# Mutating a minibinder against metallopeptidase ImmA

The target was metallopeptidase ImmA from Lachnospiraceae.

Target sequence: MRKNQIKNTVNDLIETYGTRNPYLLASYLDVTIQYGDLGELQGCYMKIWDKKFIYINDRIEDDKLRDTVVAHELAHSIMHNEDYYFFSYGKQFQSNKTEIEAHTFAAELLIPDETIIEHPGYTLDQLSSLTGYAERLVSFKRL

Starting binder sequence: RTVKEEVQAYVALIRKIKRIRDNSTSKIEKILRRILVKLALDLVEAFIRANGKEELFYLVDAVR

Folding the sequences together gives this model.
């Protein structure tokens, strides 16, 4: 999926449901969020008999990181019509196409265009400090 | 499919997931399969309760 198409998907969701909050969007989209010990994984998405689940590592203490992981896994539920098995790990699966698309979705959802527009000339480090999101997530944001 | 047939299909899947978990040498795969078993158990129990067929819990107990 092209990055413009991902941004349009995000904007359509925000317009339809009236929120950028990935927890509320998951609820509206019938995606169940659960928490538990995932060891070294940050989160995963799975679909079992038409039921969609996001599982988040309960060791995540940073709220912005947790929101990022939720948004990332939500992207799989919307854009990646995958069968009944795991296809998402946290940072260990950074380079494949579906993971890039999920990172792009999360960046577009969590970081409004206005944040970028109102801070011209800011570096990734400065935008990261401003928003509380990791530089890597900010790097996927596009205007 | 009847409620019982659907429960039996869930139970068969849980058995398969457990076999894959137990035969795997990957720590990551074992973790993901453990979570998948937990979720599948939760799903089949919810399905039984939603259909008022609690007499079918004996099928789920067999794979707990």
């Amino acid at each position: 999926m092209r990055k413009n198409q991902i941004k349009n998907t995000v904007n359509d969701l925000i317009e339809t449901y009236g929120t950028r909050n990935p927890y509320l969007l998951a609820s509206y989209l019938d995606v169940t969020i659960q928490y538990g010990d995932l060891g070294e994984l940050q989160g995963c998405y799975m679909k079992i008999w038409d039921k969609k689940f996001i599982y988040i590592n309960d060791r995540i203490e940073d709220d912005k990181l947790r929101d990022t992981v939720v948004a990332h896994e939500l992207a799989h539920s919307i854009m990646h019509n995958e069968d009944y098995y795991f296809f998402s790990y946290g940072k260990q699966f950074q380079s494949n196409k579906t993971e890039i698309e999920a990172h792009t979705f999360a960046a577009e959802l969590l970081i409004p265009d206005e944040t970028i527009i109102e801070h011209p000339g800011y570096t990734l480090d400065q935008l990261s400090s401003l928003t509380g999101y990791a530089e890597r997530l900010v790097s996927f944001k596009r205007l | 499919r009847t409620v019982k047939e659907e429960v039996q299909a869930y139970v068969a899947l849980i058995r398969k997931i457990k076999r894959i978990r137990d035969n795997s040498t990957s720590k990551i795969e074992k973790i993901l399969r453990r979570i998948l078993v937990k979720l599948a158990l939760d799903l089949v129990e919810a399905f039984i309760r939603a259909n008022g067929k609690e007499e079918l819990f004996y099928l789920v107990d067999a794979v707990r």

All structures and changes in binding described here were predicted, not measured.

## Step 1: L43->Q

L43, on the binder's second helix, rested against the target's I48, K51 and F53. Engineered into the starting design, L43->Q was predicted to loosen binding. No reliable pose emerged, but a polar amide probably suited this largely greasy patch less well than leucine.

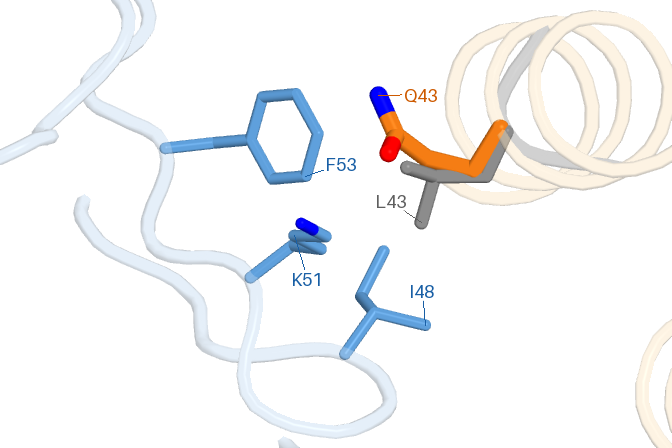
L43->Q overlaid on the earlier pose, with the old side chain gray, the new one orange, and target I48, K51 and F53 blue. The close-ups each come from a single predicted structure, whose polar contacts are dashed; the description keeps to bonds found in a majority of the models.

## Step 2: Y10->D + L32->I + L43->D

Binder Y10, on the first helix, touched target W49. On the second, L32 met target L41, C44 and F86, and L43 met target I48, K51 and F53. Applied together, the mutations were predicted to be detrimental to binding. The variant could not be placed with confidence. Two carboxylates facing nonpolar surfaces were a plausible cause, though neither was tested alone.

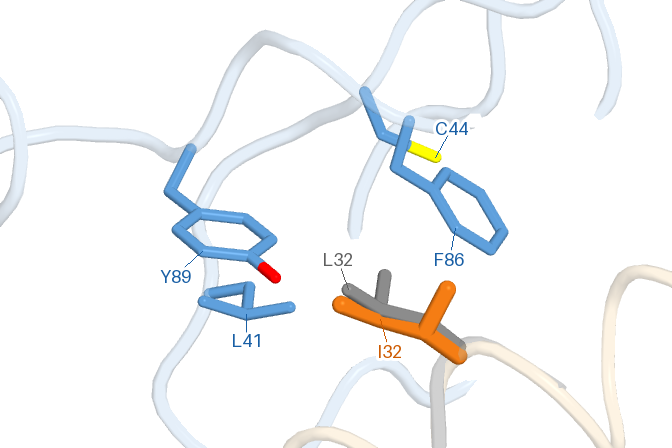
L32->I overlaid on the earlier pose, beside target L41, C44, F86 and Y89.

## Step 3: Y10->I

The ring of binder Y10 lay against target W49. When Y10->I was applied, binding was expected to weaken. The new geometry was uncertain, but a shorter, branched side chain probably covered the indole less well.

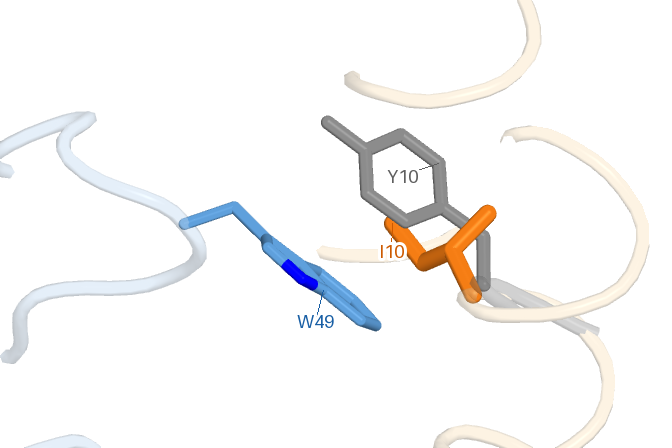
Y10->I overlaid on the earlier pose, beside target W49.

## Step 4: R34->Y

Binder R34, on the second helix, formed a hydrogen bond to the backbone of target D37. It was this arginine that became tyrosine, and predicted binding worsened. No dependable structure resulted, though a rigid phenol may have been unable to reproduce the flexible arginine's bond.

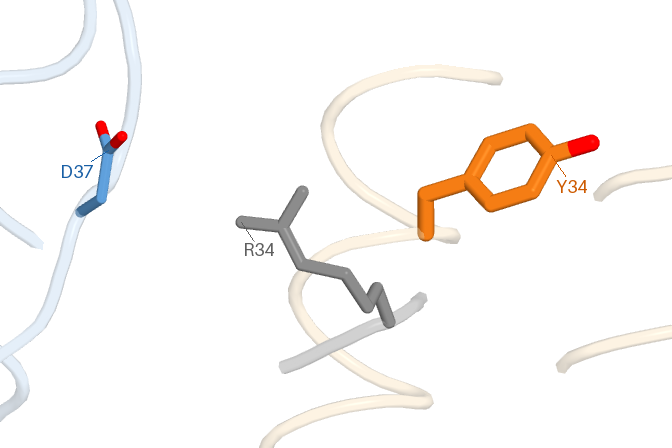
R34->Y beside target D37.

## Step 5: I28->N + R34->N + K38->M

Consider three positions on the binder's second helix: I28 grazed target E40 and L41, R34 bonded to target D37, and K38 brushed target Q34 and Y55. Mutating them together hurt predicted binding and left the pose unresolved. Asparagine may have been too short to replace R34, but the other mutations could also have contributed.

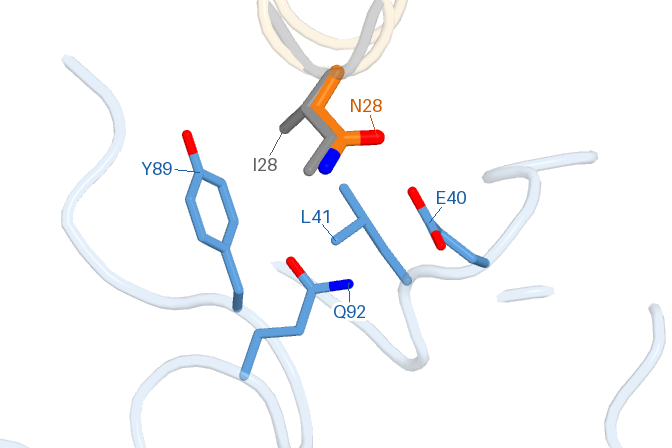
I28->N overlaid on the earlier pose, near target E40, L41, Y89 and Q92.

## Step 6: L13->A + I31->E + R33->E

Binder L13, on the first helix, touched target W49. On the second, I31 leaned on target L38, while R33 had no regular partner. Built into the starting design, these mutations loosened predicted binding. With no trustworthy pose, one possible explanation was that E31 put a negative charge beside the target's nonpolar L38 and acidic D37.

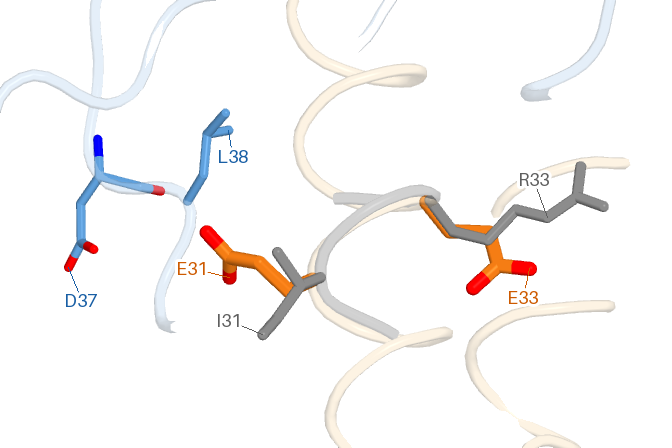
I31->E + R33->E overlaid on the earlier pose, near target D37 and L38.

## Step 7: L32->Y

Binder L32 sat among target L41, C44 and F86. Applied to this binder, L32->Y was predicted to be roughly neutral for binding, and it was not kept. The tyrosine met target M46 and Y84 instead, while binder I28 settled against target L41. One set of hydrophobic contacts apparently compensated for another.

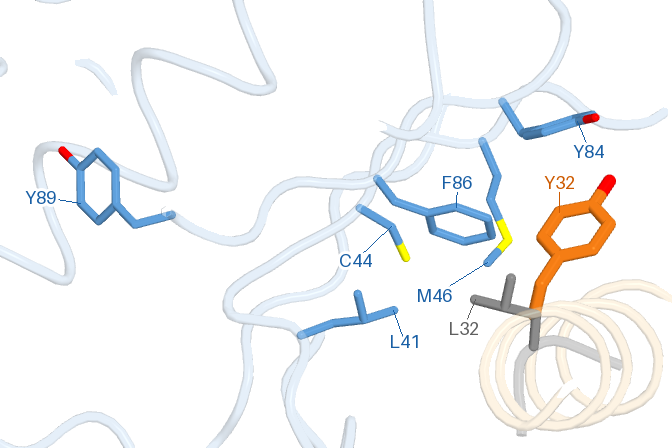
L32->Y among target L41, C44, M46, Y84, F86 and Y89.

## Step 8: Y10->P + L32->F + L43->N

Binder Y10 touched target W49, while binder L32 and L43 occupied the patches around target F86 and F53, respectively. When all three were replaced, binding was expected to weaken. No clear binding mode was found. Proline could have disturbed the first helix and asparagine removed nonpolar surface, so phenylalanine's own effect remained unknown.

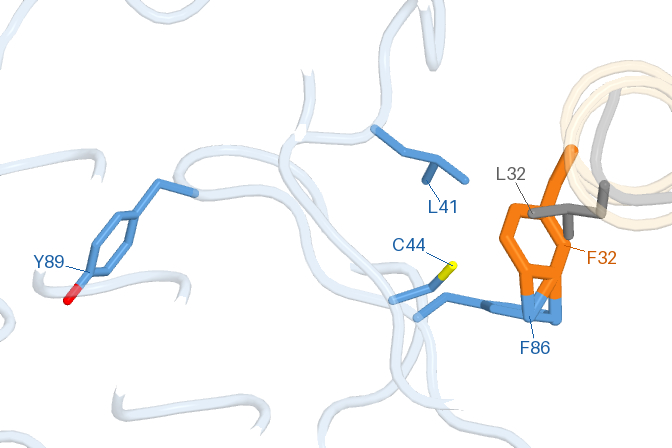
L32->F beside target L41, C44, F86 and Y89.

## Step 9: L13->K + L32->D + I35->T

Binder L13 contacted target W49, and binder L32 the patch around target F86. I35, on the second helix, lay against target L38, M46 and Y55. It was these three that changed next, and computed binding worsened. The pose was uncertain, but trading hydrophobic side chains for charged or polar ones probably made burial costly.

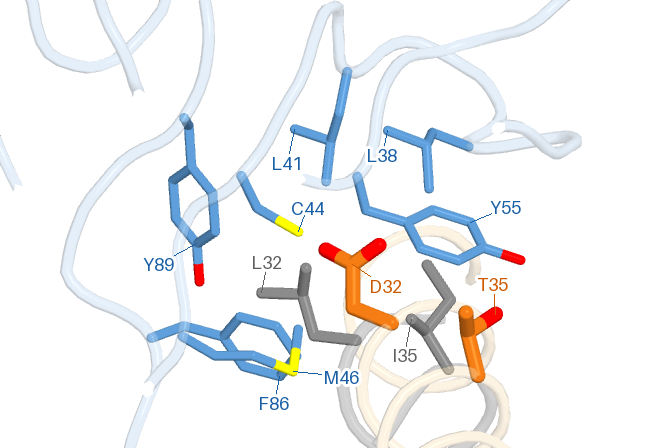
L32->D + I35->T overlaid on the earlier pose, with target residues including L38, M46, Y55 and F86.

## Step 10: L13->W + L39->W + D42->H

Take binder L13, against target W49, and two second-helix residues: L39, against target M46, F53 and Y55, and D42, just reaching target Q34. Their mutations left predicted binding about the same and were not kept.

Binder W13 still touched target W49, binder W39 met target Q34, F53 and Y55, and H42 had no lasting partner. Binder I28 and V44 gained contact with target L41 and W49, respectively, while binder I35 lost target L38. Gains and losses seemed to cancel.

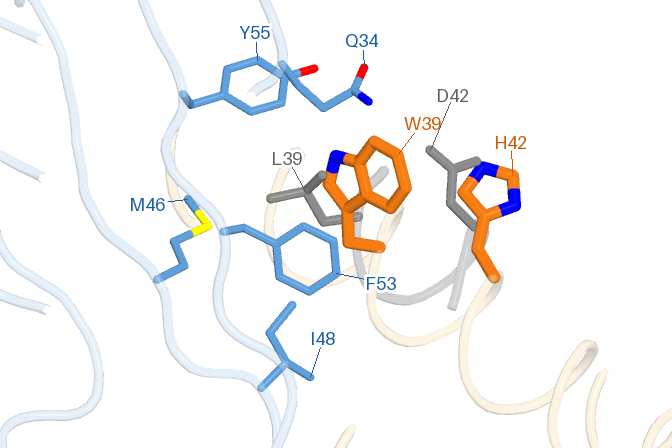
L39->W + D42->H near target Q34, M46, I48, F53 and Y55.

## Step 11: I17->L + L32->I + K38->N

In the binder, first-helix I17 had no stable target contact, L32 touched target L41, C44 and F86, and K38 skimmed target Q34 and Y55. Engineered into the starting design, the mutations were predicted to loosen binding. Without a credible pose, the contacts offered no explanation.

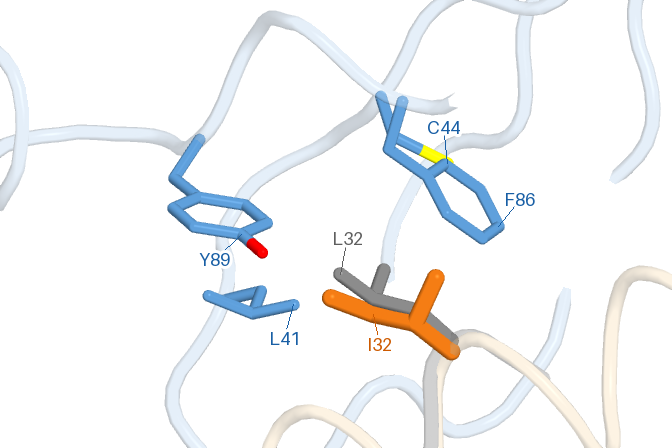
L32->I overlaid on the earlier pose, beside target L41, C44, F86 and Y89.

## Step 12: I17->W

Binder I17 did not consistently touch the target. Applied alone, I17->W was predicted to be highly beneficial for binding, and the variant became the best design so far.

W17 had no steady partner either. Binder I28 gained packing against target L41, and binder L13 lost its packing against target W49. These shifts did not readily explain so large a gain. The bulky ring may have changed how the helices sat together.

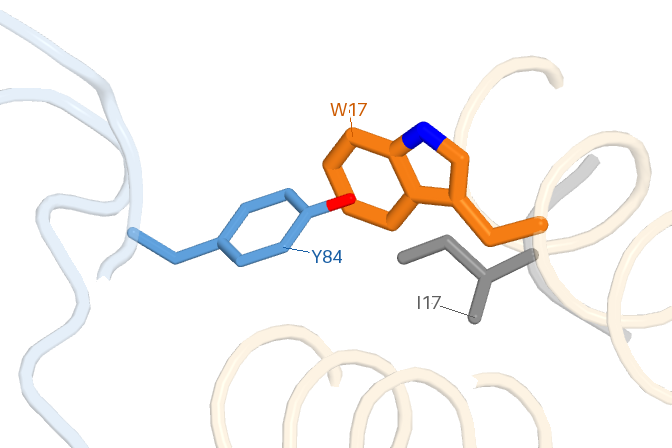
I17->W shown with target Y84.

## Step 13: D42->Q

In the W17 design, binder D42 had no persistent target contact. When D42->Q was applied, binding was expected to strengthen, and the mutation was carried forward. Binder Q42 formed a hydrogen bond to target Q34, and binder K38 gained one to target Y55. Glutamine, longer than aspartate and able to donate as well as accept, probably reached its partner more easily.

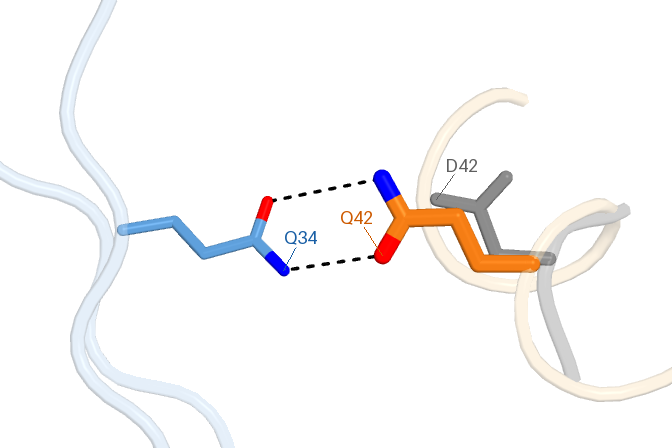
D42->Q beside target Q34.

## Step 14: L39->I

Binder L39 now nestled against target I48, F53 and Y55. It was this leucine that became isoleucine, and predicted binding worsened sharply. I39 kept the first two partners but lost target Y55, and binder I14 lost target W49. Branching next to the backbone probably gave the wrong shape to span the site, despite similar size and hydrophobicity.

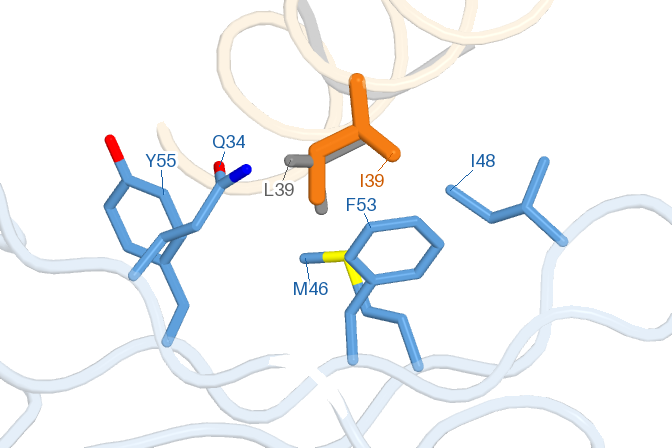
L39->I near target Q34, M46, I48, F53 and Y55.

## Step 15: Y10->L

Return to binder Y10, which still lay against target W49. Y10->L hurt predicted binding. Leucine kept that contact and binder F47 joined it, but binder I14 and W17, which by now also touched target W49, lost it, and binder L39 lost target I48. As isoleucine had also fared worse here, the aromatic ring may have organized the surrounding packing.

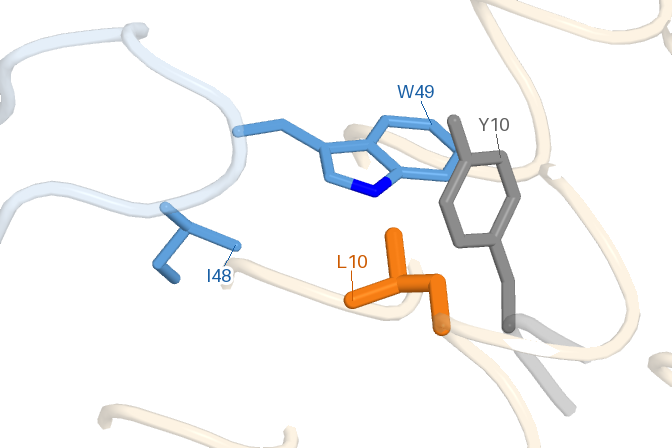
Y10->L beside target I48 and W49.

## Step 16: L13->A + R33->L + L36->K

In the binder, L13 now only grazed target W49, R33 had no steady partner, and second-helix L36 touched target M46 and I48. Applied to the best design so far, the mutations were predicted to benefit binding, and all three were kept.

A13 still grazed target W49, and L33 remained without a partner. K36 retained both of leucine's contacts, presumably through its hydrocarbon stem, and binder W17 gained target I48. No single mutation could be credited.

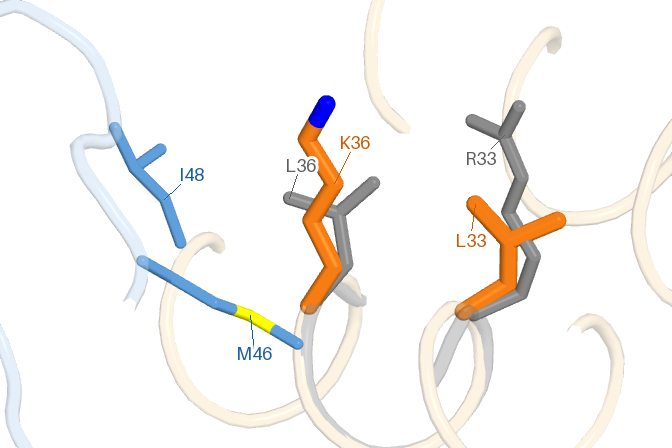
L36->K + R33->L shown with target M46 and I48.

## Step 17: L32->I

Binder L32 now touched target L41, C44, M46, Y84 and F86. When L32->I was applied, binding was expected to persist about unchanged, so leucine stayed. Isoleucine lost only target L41, apparently filling enough of the pocket. This hinted that the accompanying mutations caused the losses in steps 2 and 11, although the background differed.

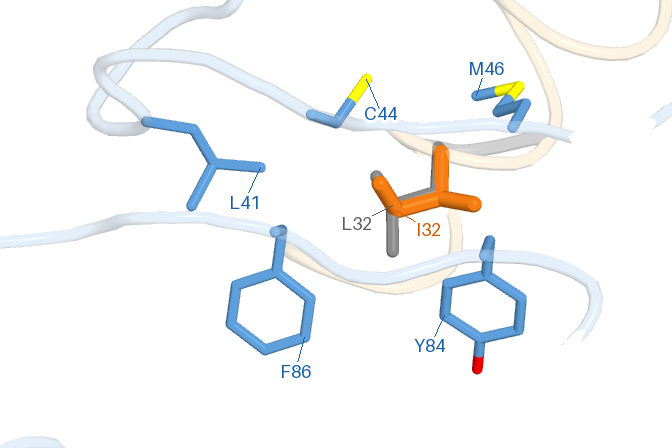
L32->I among target L41, C44, M46, Y84 and F86.

## Step 18: L39->V

Binder L39 still bridged target I48, F53 and Y55. This time it was valine that replaced it, and modelled binding worsened. Like isoleucine, valine lost target Y55 while keeping the other contacts, supporting the inference that this position needed more reach.

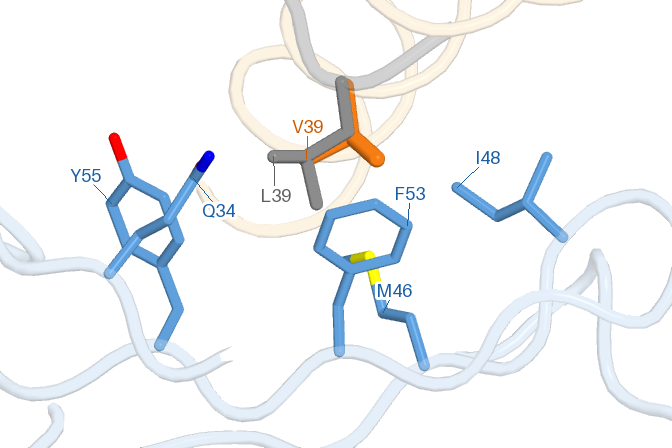
L39->V near target Q34, M46, I48, F53 and Y55.

## Step 19: L32->N

Look again at binder L32, which lay among target L41, C44, M46, Y84 and F86. L32->N hurt predicted binding. Asparagine kept only the aromatic partners, while binder I28 lost target L41 and binder K36 lost target M46. Since tyrosine and isoleucine had been tolerated, the pocket seemed to need nonpolar surface more than an exact shape.

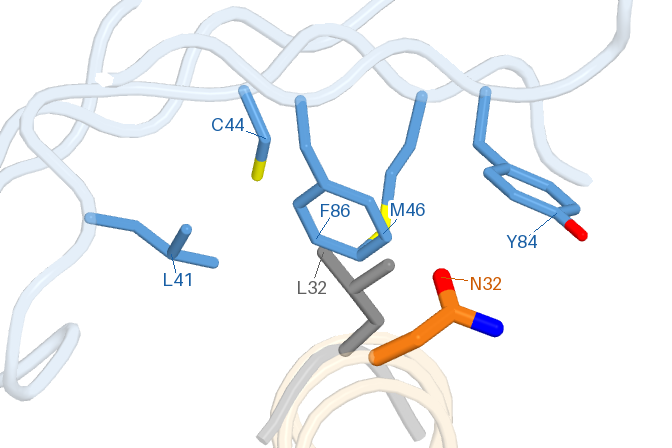
L32->N among target L41, C44, M46, Y84 and F86.

## The best design and what the target wanted

The best design came from step 16 and carried L13->A + I17->W + R33->L + L36->K + D42->Q. It was predicted to bind far better than the start.

Final binder sequence: RTVKEEVQAYVAAIRKWKRIRDNSTSKIEKILLRIKVKLALQLVEAFIRANGKEELFYLVDAVR

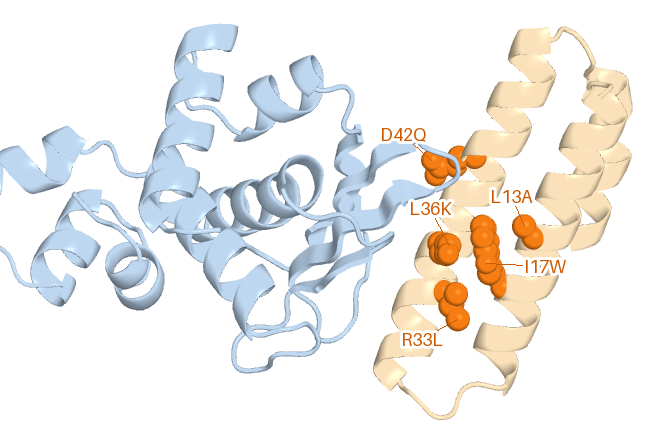
The final complex, with the target pale blue, the binder pale orange, and side chains that differ from the start as orange spheres.

The predictions favored a hydrophobic face on the binder's second helix. I28 and L32 covered the region around target L41 and F86, I31 and I35 met target L38, and L39 and L43 lay across the strand residues I48 and F53 of the target. Binder Y10, I14, W17, A40, L43 and V44 gathered around W49 in a target loop. Binder R34, K38 and Q42 added hydrogen bonds to the target's D37 backbone, Y55 and Q34, respectively.

Among the binder side chains tried, the predictions preferred tyrosine at 10, tryptophan at 17, arginine at 34, glutamine at 42, and leucine at 39 and 43. Position 32 accepted several largely nonpolar shapes, and 36 accepted lysine's long stem. The predictions argued against small polar or acidic residues on the hydrophobic face, aliphatic replacements for Y10, and beta-branched residues at 39.